Nanobody variants against mycothiol acetyltransferase from Rhodobacterales

Target sequence: MREIDEVTLRQFEARDLDWLVEAHAELYARTEGFDDSFAVLVSAILTDFVDHNDAIWERGWVAERNGWRLGSIFCVKSKDPLQAKLRLFLVQPEAQGLGLGRRLLETCMGFARDRGYAGMQLWTHESHAAACALYAAYGFELTDARPVRNFGVDLVEQTWKISF

Starting nanobody, numbered sequentially along the chain like the target: EVQLQASGGGLVQAGGSLRLSCAASGSLSRNYVLAWYRQSPGKERELVAKSNSLSNTYADSVKGRFTISNDAAKNTVDLQMNSLKPEDTAVYYCNAVQVDRYDPPYTAKWVWGQGTQVTVSS

Here is the predicted structure of the unmutated complex.
Amino acid sequence: MREIDEVTLRQFEARDLDWLVEAHAELYARTEGFDDSFAVLVSAILTDFVDHNDAIWERGWVAERNGWRLGSIFCVKSKDPLQAKLRLFLVQPEAQGLGLGRRLLETCMGFARDRGYAGMQLWTHESHAAACALYAAYGFELTDARPVRNFGVDLVEQTWKISF
Amino acid sequence: EVQLQASGGGLVQAGGSLRLSCAASGSLSRNYVLAWYRQSPGKERELVAKSNSLSNTYADSVKGRFTISNDAAKNTVDLQMNSLKPEDTAVYYCNAVQVDRYDPPYTAKWVWGQGTQVTVSS
Repeated sequence: MREIDEVTLRQFEARDLDWLVEAHAELYARTEGFDDSFAVLVSAILTDFVDHNDAIWERGWVAERNGWRLGSIFCVKSKDPLQAKLRLFLVQPEAQGLGLGRRLLETCMGFARDRGYAGMQLWTHESHAAACALYAAYGFELTDARPVRNFGVDLVEQTWKISF
Repeated sequence: EVQLQASGGGLVQAGGSLRLSCAASGSLSRNYVLAWYRQSPGKERELVAKSNSLSNTYADSVKGRFTISNDAAKNTVDLQMNSLKPEDTAVYYCNAVQVDRYDPPYTAKWVWGQGTQVTVSS
């Protein structure tokens, strides 16, 4: 029995909020050197989602295996009602190399297409090379990049977009 | 618009308790995440506790000893610190962050309070 065959994708629920905040904070502190302000930012983003999401047009997913949470992805509305936005894409280290990132991305994009969005956009950091490669492989194009200093480090924030 | 002021610091013996307050000039809503940080001399600022609309969370070093609470009557978010240790000596800061769901994360508005000194003697 393959490990990936035991992974299920379910909808994000409010009970997942604190776990997802800590999962992002721990991963990015270890891999990118982000300071603790990142946890506060992710908490704010997820709190806003819990309080204001439009379930017809927006959805978050959590990947689980035997009750262990392994990853997430979110499709939310943008200011342009025809454009979806991808957020909070995470794959835990122990689940990397199993194709979970591809599966999460396909699920998120599929939801967006099924709802009738004309495209999708996202913000990421240049340093997230594996994610950027995955976005390019799925037809996203880099449309903007700007240097910023956030979370105690210097970063290049990027905007990626796809038309459906 | 929210403005913050941290207060309540002081000198206390190890094992003692202290209550810090973070007063907001505007309304604290469920859409703001409020956090307490501390900074010891020569060290980087670290997150101690944060509060959102669902729960409060704490750094491992203070878990079981520190508690966030809201005081709606005073329009404050307080940090109760019990069983204080000399290593808890620091300037304590409160912070709130507001995000715009339509804008990039780097546009988040960070509001800081002035710090309050906590000194724990051995």

All structures and binding effects described here are computed, and only experiments could confirm them.

1. The first variant changes Ser53 to His in the nanobody's CDR2, and predicted affinity is higher. Serine only grazes target Thr47 and Asp51, whereas histidine lies against Asp51 and hydrogen bonds to it. The longer polar side chain probably reaches this helix carboxylate more easily. Binder Asn52 also gains a hydrogen bond to target Thr47, and binder Tyr37 meets target Asp36, although binder Leu54 leaves target Ala14 and Leu17. This variant becomes the parent sequence.

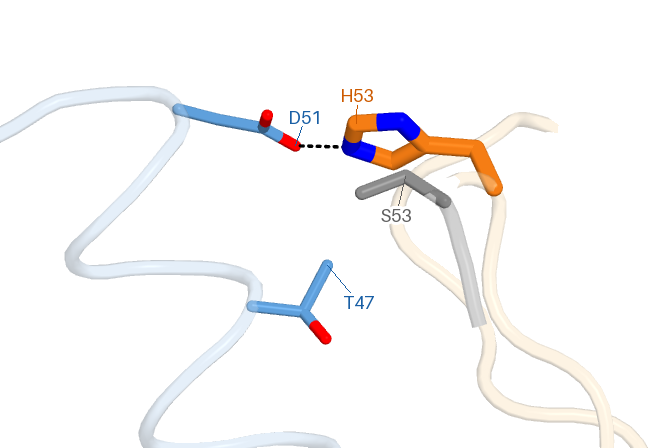
Ser53 to His beside target Thr47 and Asp51, with the old side chain gray, the new one orange and target residues blue. Throughout, dashed lines are the polar contacts of just the one model drawn; a bond that most other predictions lack is treated as absent in the text.

2. Replacing Ala35 with Gly in CDR1 and Pro104 with Gln in CDR3 gives much lower predicted affinity. Glycine loses alanine's light contact with target Val40. Glutamine stays against target Trp123 and hydrogen bonds to target Arg146, while binder Tyr106 loses its own bond to that arginine. Both replacements allow more backbone freedom, which may be costly, but their effects cannot be separated. The parent sequence is kept.

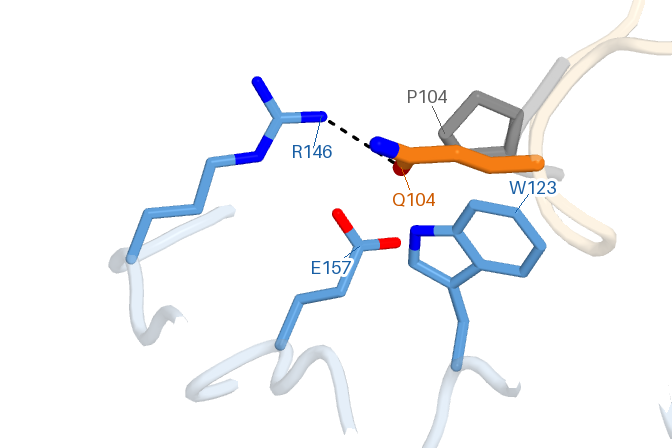
Pro104 to Gln with target Trp123, Arg146 and Glu157.

3. A variant with Arg30 to Tyr in CDR1 and Ser55 to Thr in CDR2 ranks lower. Arginine forms a salt bridge with target Asp51, while the uncharged tyrosine only brushes Asp51 and His52. Threonine preserves serine's hydrogen bond to target Asp18 and adds some packing there. The lost charge pair is the visible cost, but either replacement could be responsible, and neither is retained.

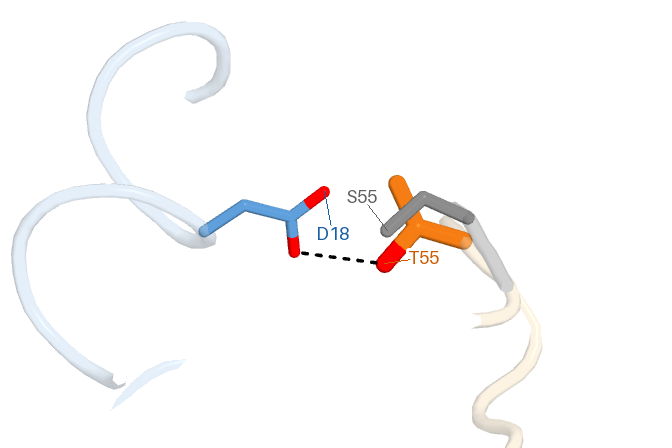
Ser55 to Thr next to target Asp18.

4. Arg30 to Ser, combined with a return of His53 to Ser, is predicted to be harmful. Ser30 has no lasting contact in place of the salt bridge to target Asp51. Ser53 manages a hydrogen bond to Asp51 but lacks histidine's packing, and binder Asn52 loses its bond to target Thr47. Undoing the first improvement could explain the decline without any contribution from position 30. The parent sequence stands.

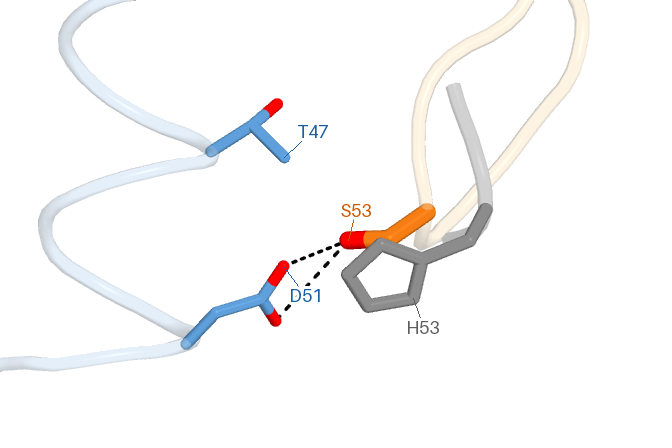
His53 to Ser near target Thr47 and Asp51.

5. With Arg101 to Tyr and Trp110 to Tyr, both in CDR3, the variant ranks far lower. Arg101 forms salt bridges with target Asp48 and Glu58. Tyrosine touches both and hydrogen bonds to Glu58, but cannot offset their charge. At position 110, the smaller ring bonds to the backbone of target Ser37 while giving up tryptophan's contacts with Val40 and Leu41. Lost charge pairing and lost hydrophobic cover may both contribute, and the pair is discarded.

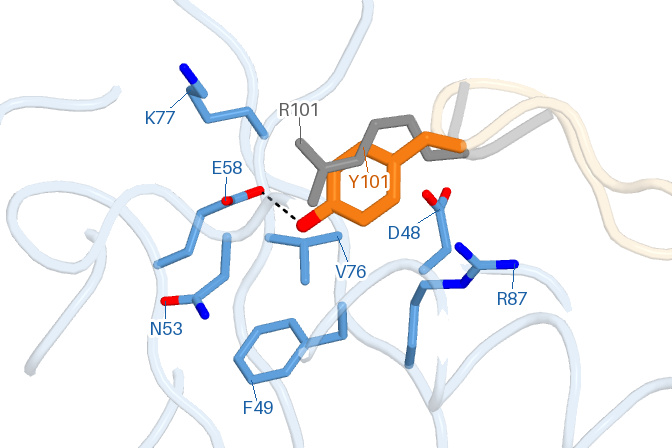
Arg101 to Tyr among target residues including Asp48, Glu58 and Arg87.

6. Changing Arg101 to Ser alone lowers predicted affinity. Serine hydrogen bonds to target Asp48, and its backbone still bonds to target Lys85, but the salt bridges and the packing against target His52 disappear. This isolated replacement suggests that the acidic site favors a long, positively charged side chain over a short neutral donor. Arg101 stays.

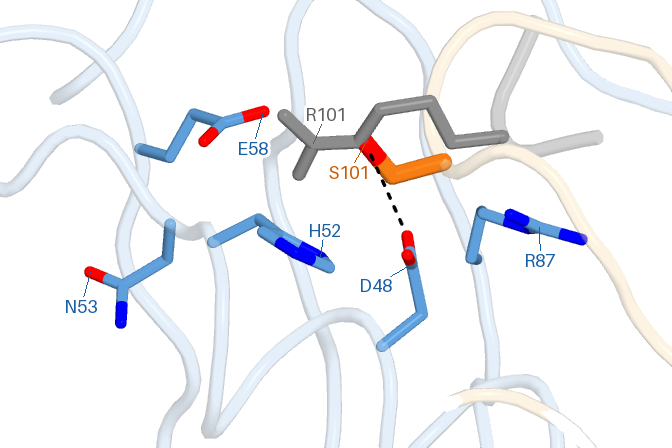
Arg101 to Ser with target Asp48, His52 and Glu58.

7. Val33 to Phe in CDR1 and His53 to Leu in CDR2 are together predicted to be very harmful. Phenylalanine touches the same target helix residues as valine, Val40, Ser43 and Ala44, so its bulk brings no new partner and may crowd the fit. Leucine cannot hydrogen bond to target Asp51 and rests against Val50 instead. Binder Arg101 also loses its backbone bond to target Lys85. The blame cannot be divided, and neither replacement is kept.

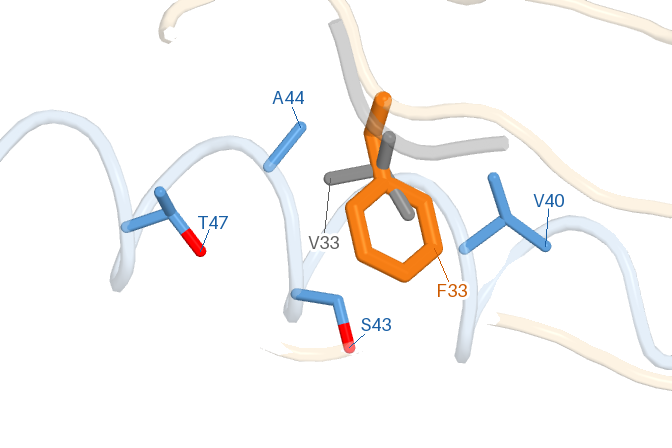
Val33 to Phe facing target Val40, Ser43, Ala44 and Thr47.

8. Predicted affinity is much lower when Asn52 in CDR2 changes to Lys. The asparagine amide hydrogen bonds to target Ser43 and Thr47, whereas lysine finds no stable partner. Binder His53 also loses its bond to target Asp51, and framework Leu47 of the binder loses its backbone bond to target Asp36. A compact polar side chain appears to help seat this whole face against the helix, so Asn52 remains.

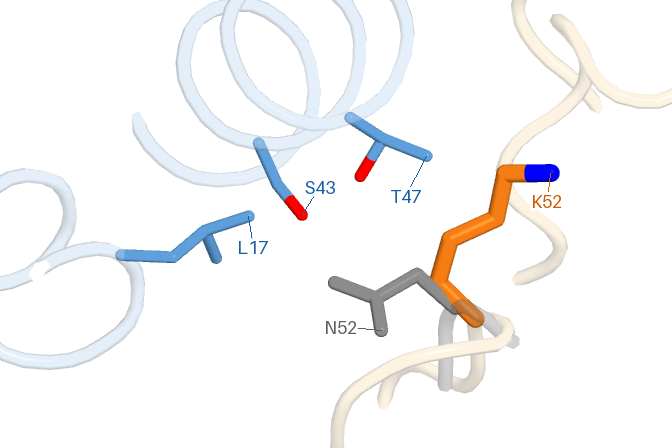
Asn52 to Lys near target Leu17, Ser43 and Thr47.

9. The Val97 to Lys variant, altered in CDR3, ranks far lower. Valine rests against target Val40 in the parent sequence. With lysine, the complex cannot be modelled reliably, so no new contacts can be assigned. Placing a long, charged side chain against a hydrophobic surface is a plausible cause. Valine is retained.

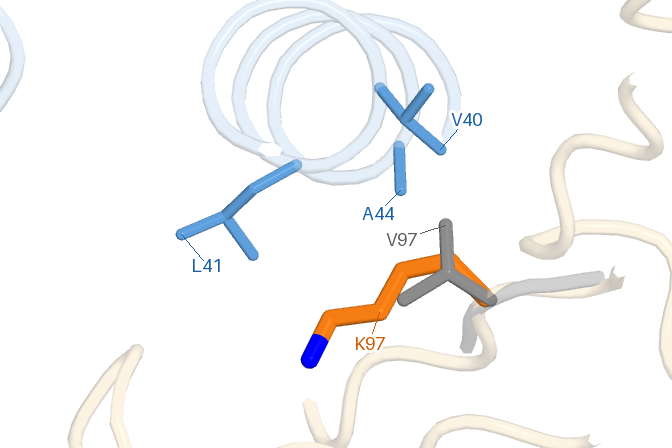
Val97 to Lys with target Val40, Leu41 and Ala44.

10. Pro104 to Tyr in CDR3 is predicted to be harmless, with no clear benefit. Proline lies against target Trp123, while tyrosine contacts target Leu41, Ile45 and Arg87. Binder Tyr106 now touches Trp123 but loses its hydrogen bond to target Arg146. The loop seems to exchange one set of contacts for another of similar value, and the parent sequence is unchanged.

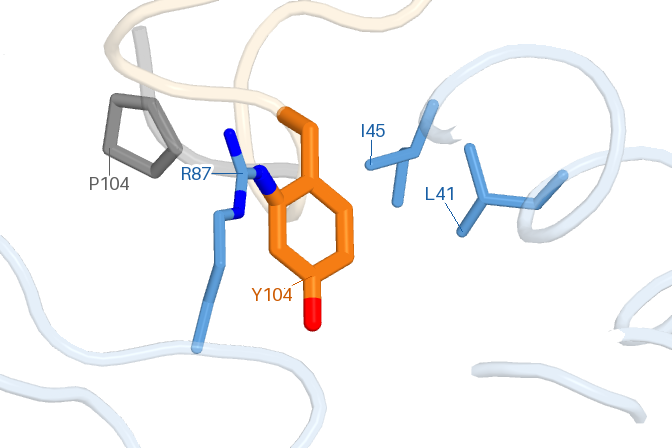
Pro104 to Tyr with target Leu41, Ile45 and Arg87, the old binder laid onto the new pose.

11. Two adjacent CDR3 replacements, Pro105 to Gly and Tyr106 to Trp, give higher predicted affinity. Proline's contact with target Trp123 gives way to a glycine backbone hydrogen bond with target Arg87. Tyrosine lies by target Arg146, Val148 and Glu157, whereas tryptophan settles among target Phe38, Leu41, Ile45, Leu88, His125 and Phe151. Glycine's flexibility may let the large ring reach this mostly hydrophobic pocket, although neither replacement is tested alone. Both enter the parent sequence.

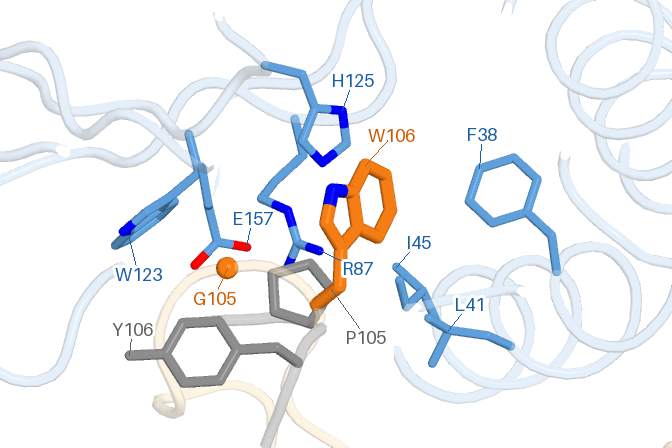
Pro105 to Gly and Tyr106 to Trp with target residues including Phe38, Leu41, Ile45, Arg87 and His125.

12. Ala108 to Ser, further along CDR3, ranks lower. Either side chain makes only marginal contact with target Leu41. However, binder Gly105 loses its backbone bond to target Arg87, and binder Trp106 loses contact with target Phe151. The added hydroxyl may disturb the loop's fit beside this nonpolar surface. Alanine stays.

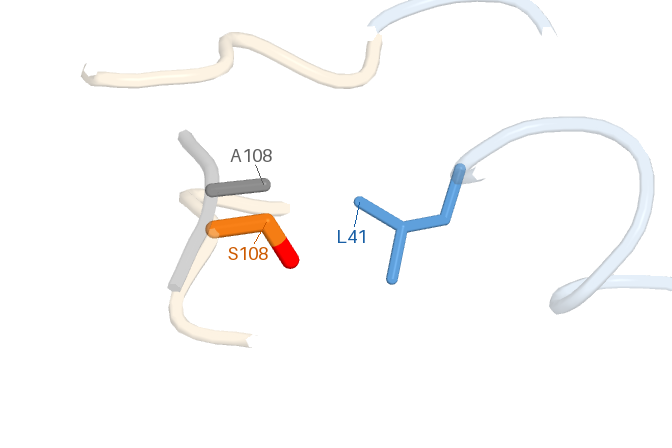
Ala108 to Ser beside target Leu41.

13. Combining Tyr32 to Asn in CDR1 with Leu54 to Val in CDR2 is predicted to be harmful. Neither residue at position 32 engages the target consistently. At position 54, leucine's contact with target Val50 is exchanged for a valine contact with target Leu17. The shorter, branched side chain may fit less well between these helices, though this variant alone cannot assign the loss. It is not carried forward.

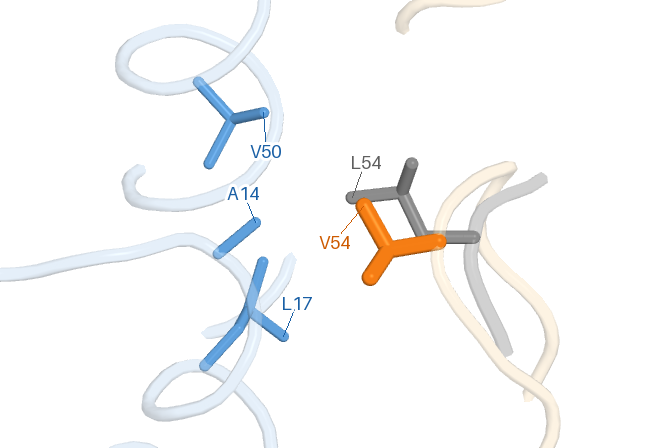
Leu54 to Val with target Ala14, Leu17 and Val50.

14. For Asn95 to Lys and Gly105 to Asp, both in CDR3, predicted affinity is much lower. Lys95 loses asparagine's faint contact with target Val40. Asp105 forms salt bridges with target Lys85 and Arg87, but glycine's backbone bond to Arg87 is gone. Aspartate also contacts target Ile45, which binder Trp106 no longer touches. The cost of burying either charge, or of displacing the tryptophan, may outweigh the new salt bridges. The parent sequence is kept.

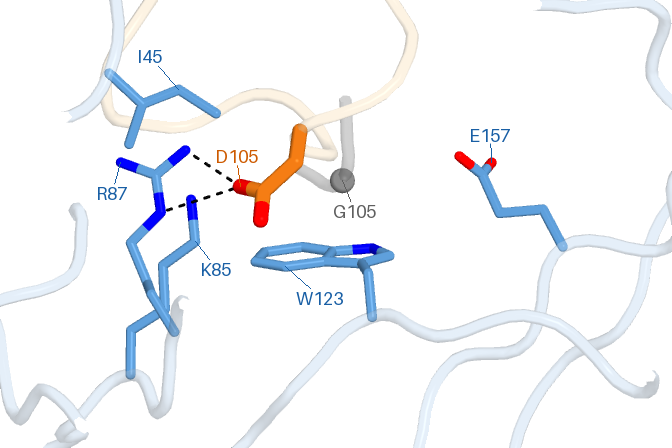
Gly105 to Asp with target Ile45, Lys85, Arg87, Trp123 and Glu157.

15. A variant pairing Tyr32 to Asn with Ala108 to Gly ranks level with the parent sequence. Position 32 still has no regular target partner, and glycine, like alanine, just skims target Leu41. Set beside the serine result, this suggests that position 108 tolerates losing its methyl group better than gaining a hydroxyl. Neither replacement is adopted.

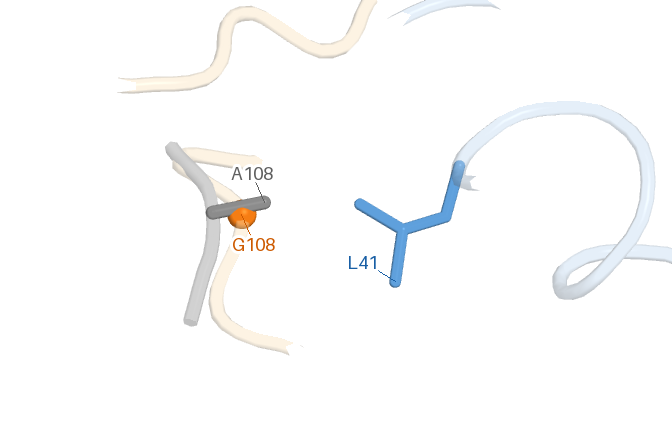
Ala108 to Gly next to target Leu41.

16. On its own, Tyr32 to Asn leaves predicted affinity essentially unchanged. Neither side chain holds a contact with the target. Binder Trp110 regains target Val40, while binder Arg30 loses its salt bridge to target Asp51, suggesting that this bridge is dispensable. The neutral result points to Leu54 to Val as the likely liability in variant 13. The parent sequence keeps Tyr32.

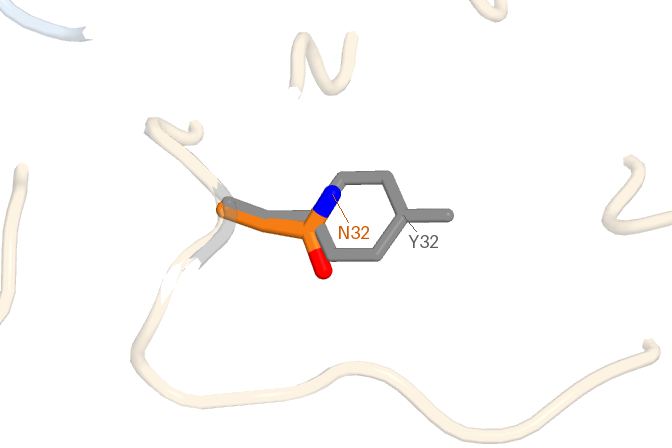
Tyr32 to Asn, with no target residue close enough to be drawn.

17. Asn31 to Phe together with Tyr32 to Asn, both in CDR1, is predicted to be helpful. Asn31 lightly touches target Asp51 and His52, and phenylalanine makes no persistent contact, but Asn32 now rests against target Ala44. The salt bridge from binder Arg30 is again absent. Since Asn32 alone is neutral, the gain appears to need Phe31, at least in this pairing. The contacts explain little, though a change in loop shape is possible. Both replacements join the parent sequence.

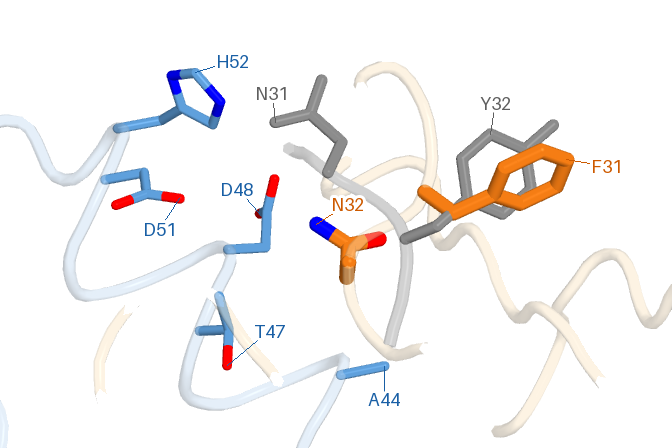
Asn31 to Phe and Tyr32 to Asn with target Ala44, Thr47, Asp48, Asp51 and His52.

18. Lys50 to Met in CDR2 ranks about the same. Lysine lies against target Val40 and Ser43, and methionine keeps these contacts while adding target Ala39. The position probably contributes through the length of its nonpolar chain, with charge mattering little. Lys50 is retained.

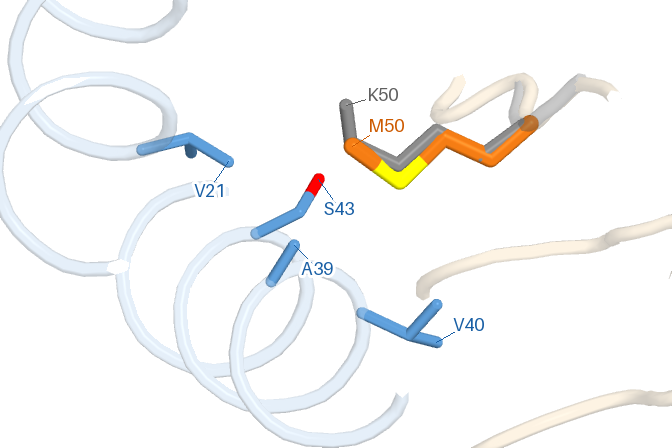
Lys50 to Met with target Val21, Ala39, Val40 and Ser43.

The best design overall is variant 17, which carries Asn31 to Phe, Tyr32 to Asn, Ser53 to His, Pro105 to Gly and Tyr106 to Trp. It ranks far higher than the starting nanobody, and its interface is modelled with confidence.

Final sequence: EVQLQASGGGLVQAGGSLRLSCAASGSLSRFNVLAWYRQSPGKERELVAKSNHLSNTYADSVKGRFTISNDAAKNTVDLQMNSLKPEDTAVYYCNAVQVDRYDPGWTAKWVWGQGTQVTVSS

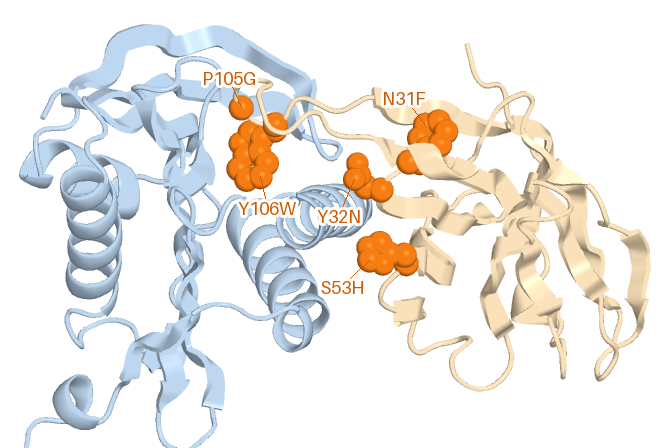
The whole final complex, with the target pale blue, the binder pale orange and side chains that differ from the start as orange spheres.

The predictions favor a binder that follows the target helix from Asp36 to His52 and matches its changing chemistry. Around target Val40, Leu41, Ala44 and Ile45, they favor nonpolar cover from binder Val33, Val97, Val99 and Trp110. Target Ser43, Thr47 and Asp51 suit the hydrogen bonding of binder Asn52 and His53, with Leu54 against target Val50. The acidic target residues Asp48 and Glu58 call for a long, positive side chain, supplied by Arg101. The pocket formed by target Phe38, Leu41, Ile45 and Phe151 takes the large aromatic Trp106, paired with a Gly105 whose backbone bonds to target Arg87. Binder Phe31 with Asn32 is also favored, for less evident reasons, while positions 50 and 104 allow some variation.

The predictions disfavor lysine at binder positions 52 and 97, serine at 101 and 108, and probably valine at 54. Extra bulk at 33 and new charges at 95 and 105 also warrant caution, although they appear only in combined replacements. On this target, added hydrogen bonds or salt bridges do not ensure higher predicted affinity, particularly when existing packing is lost.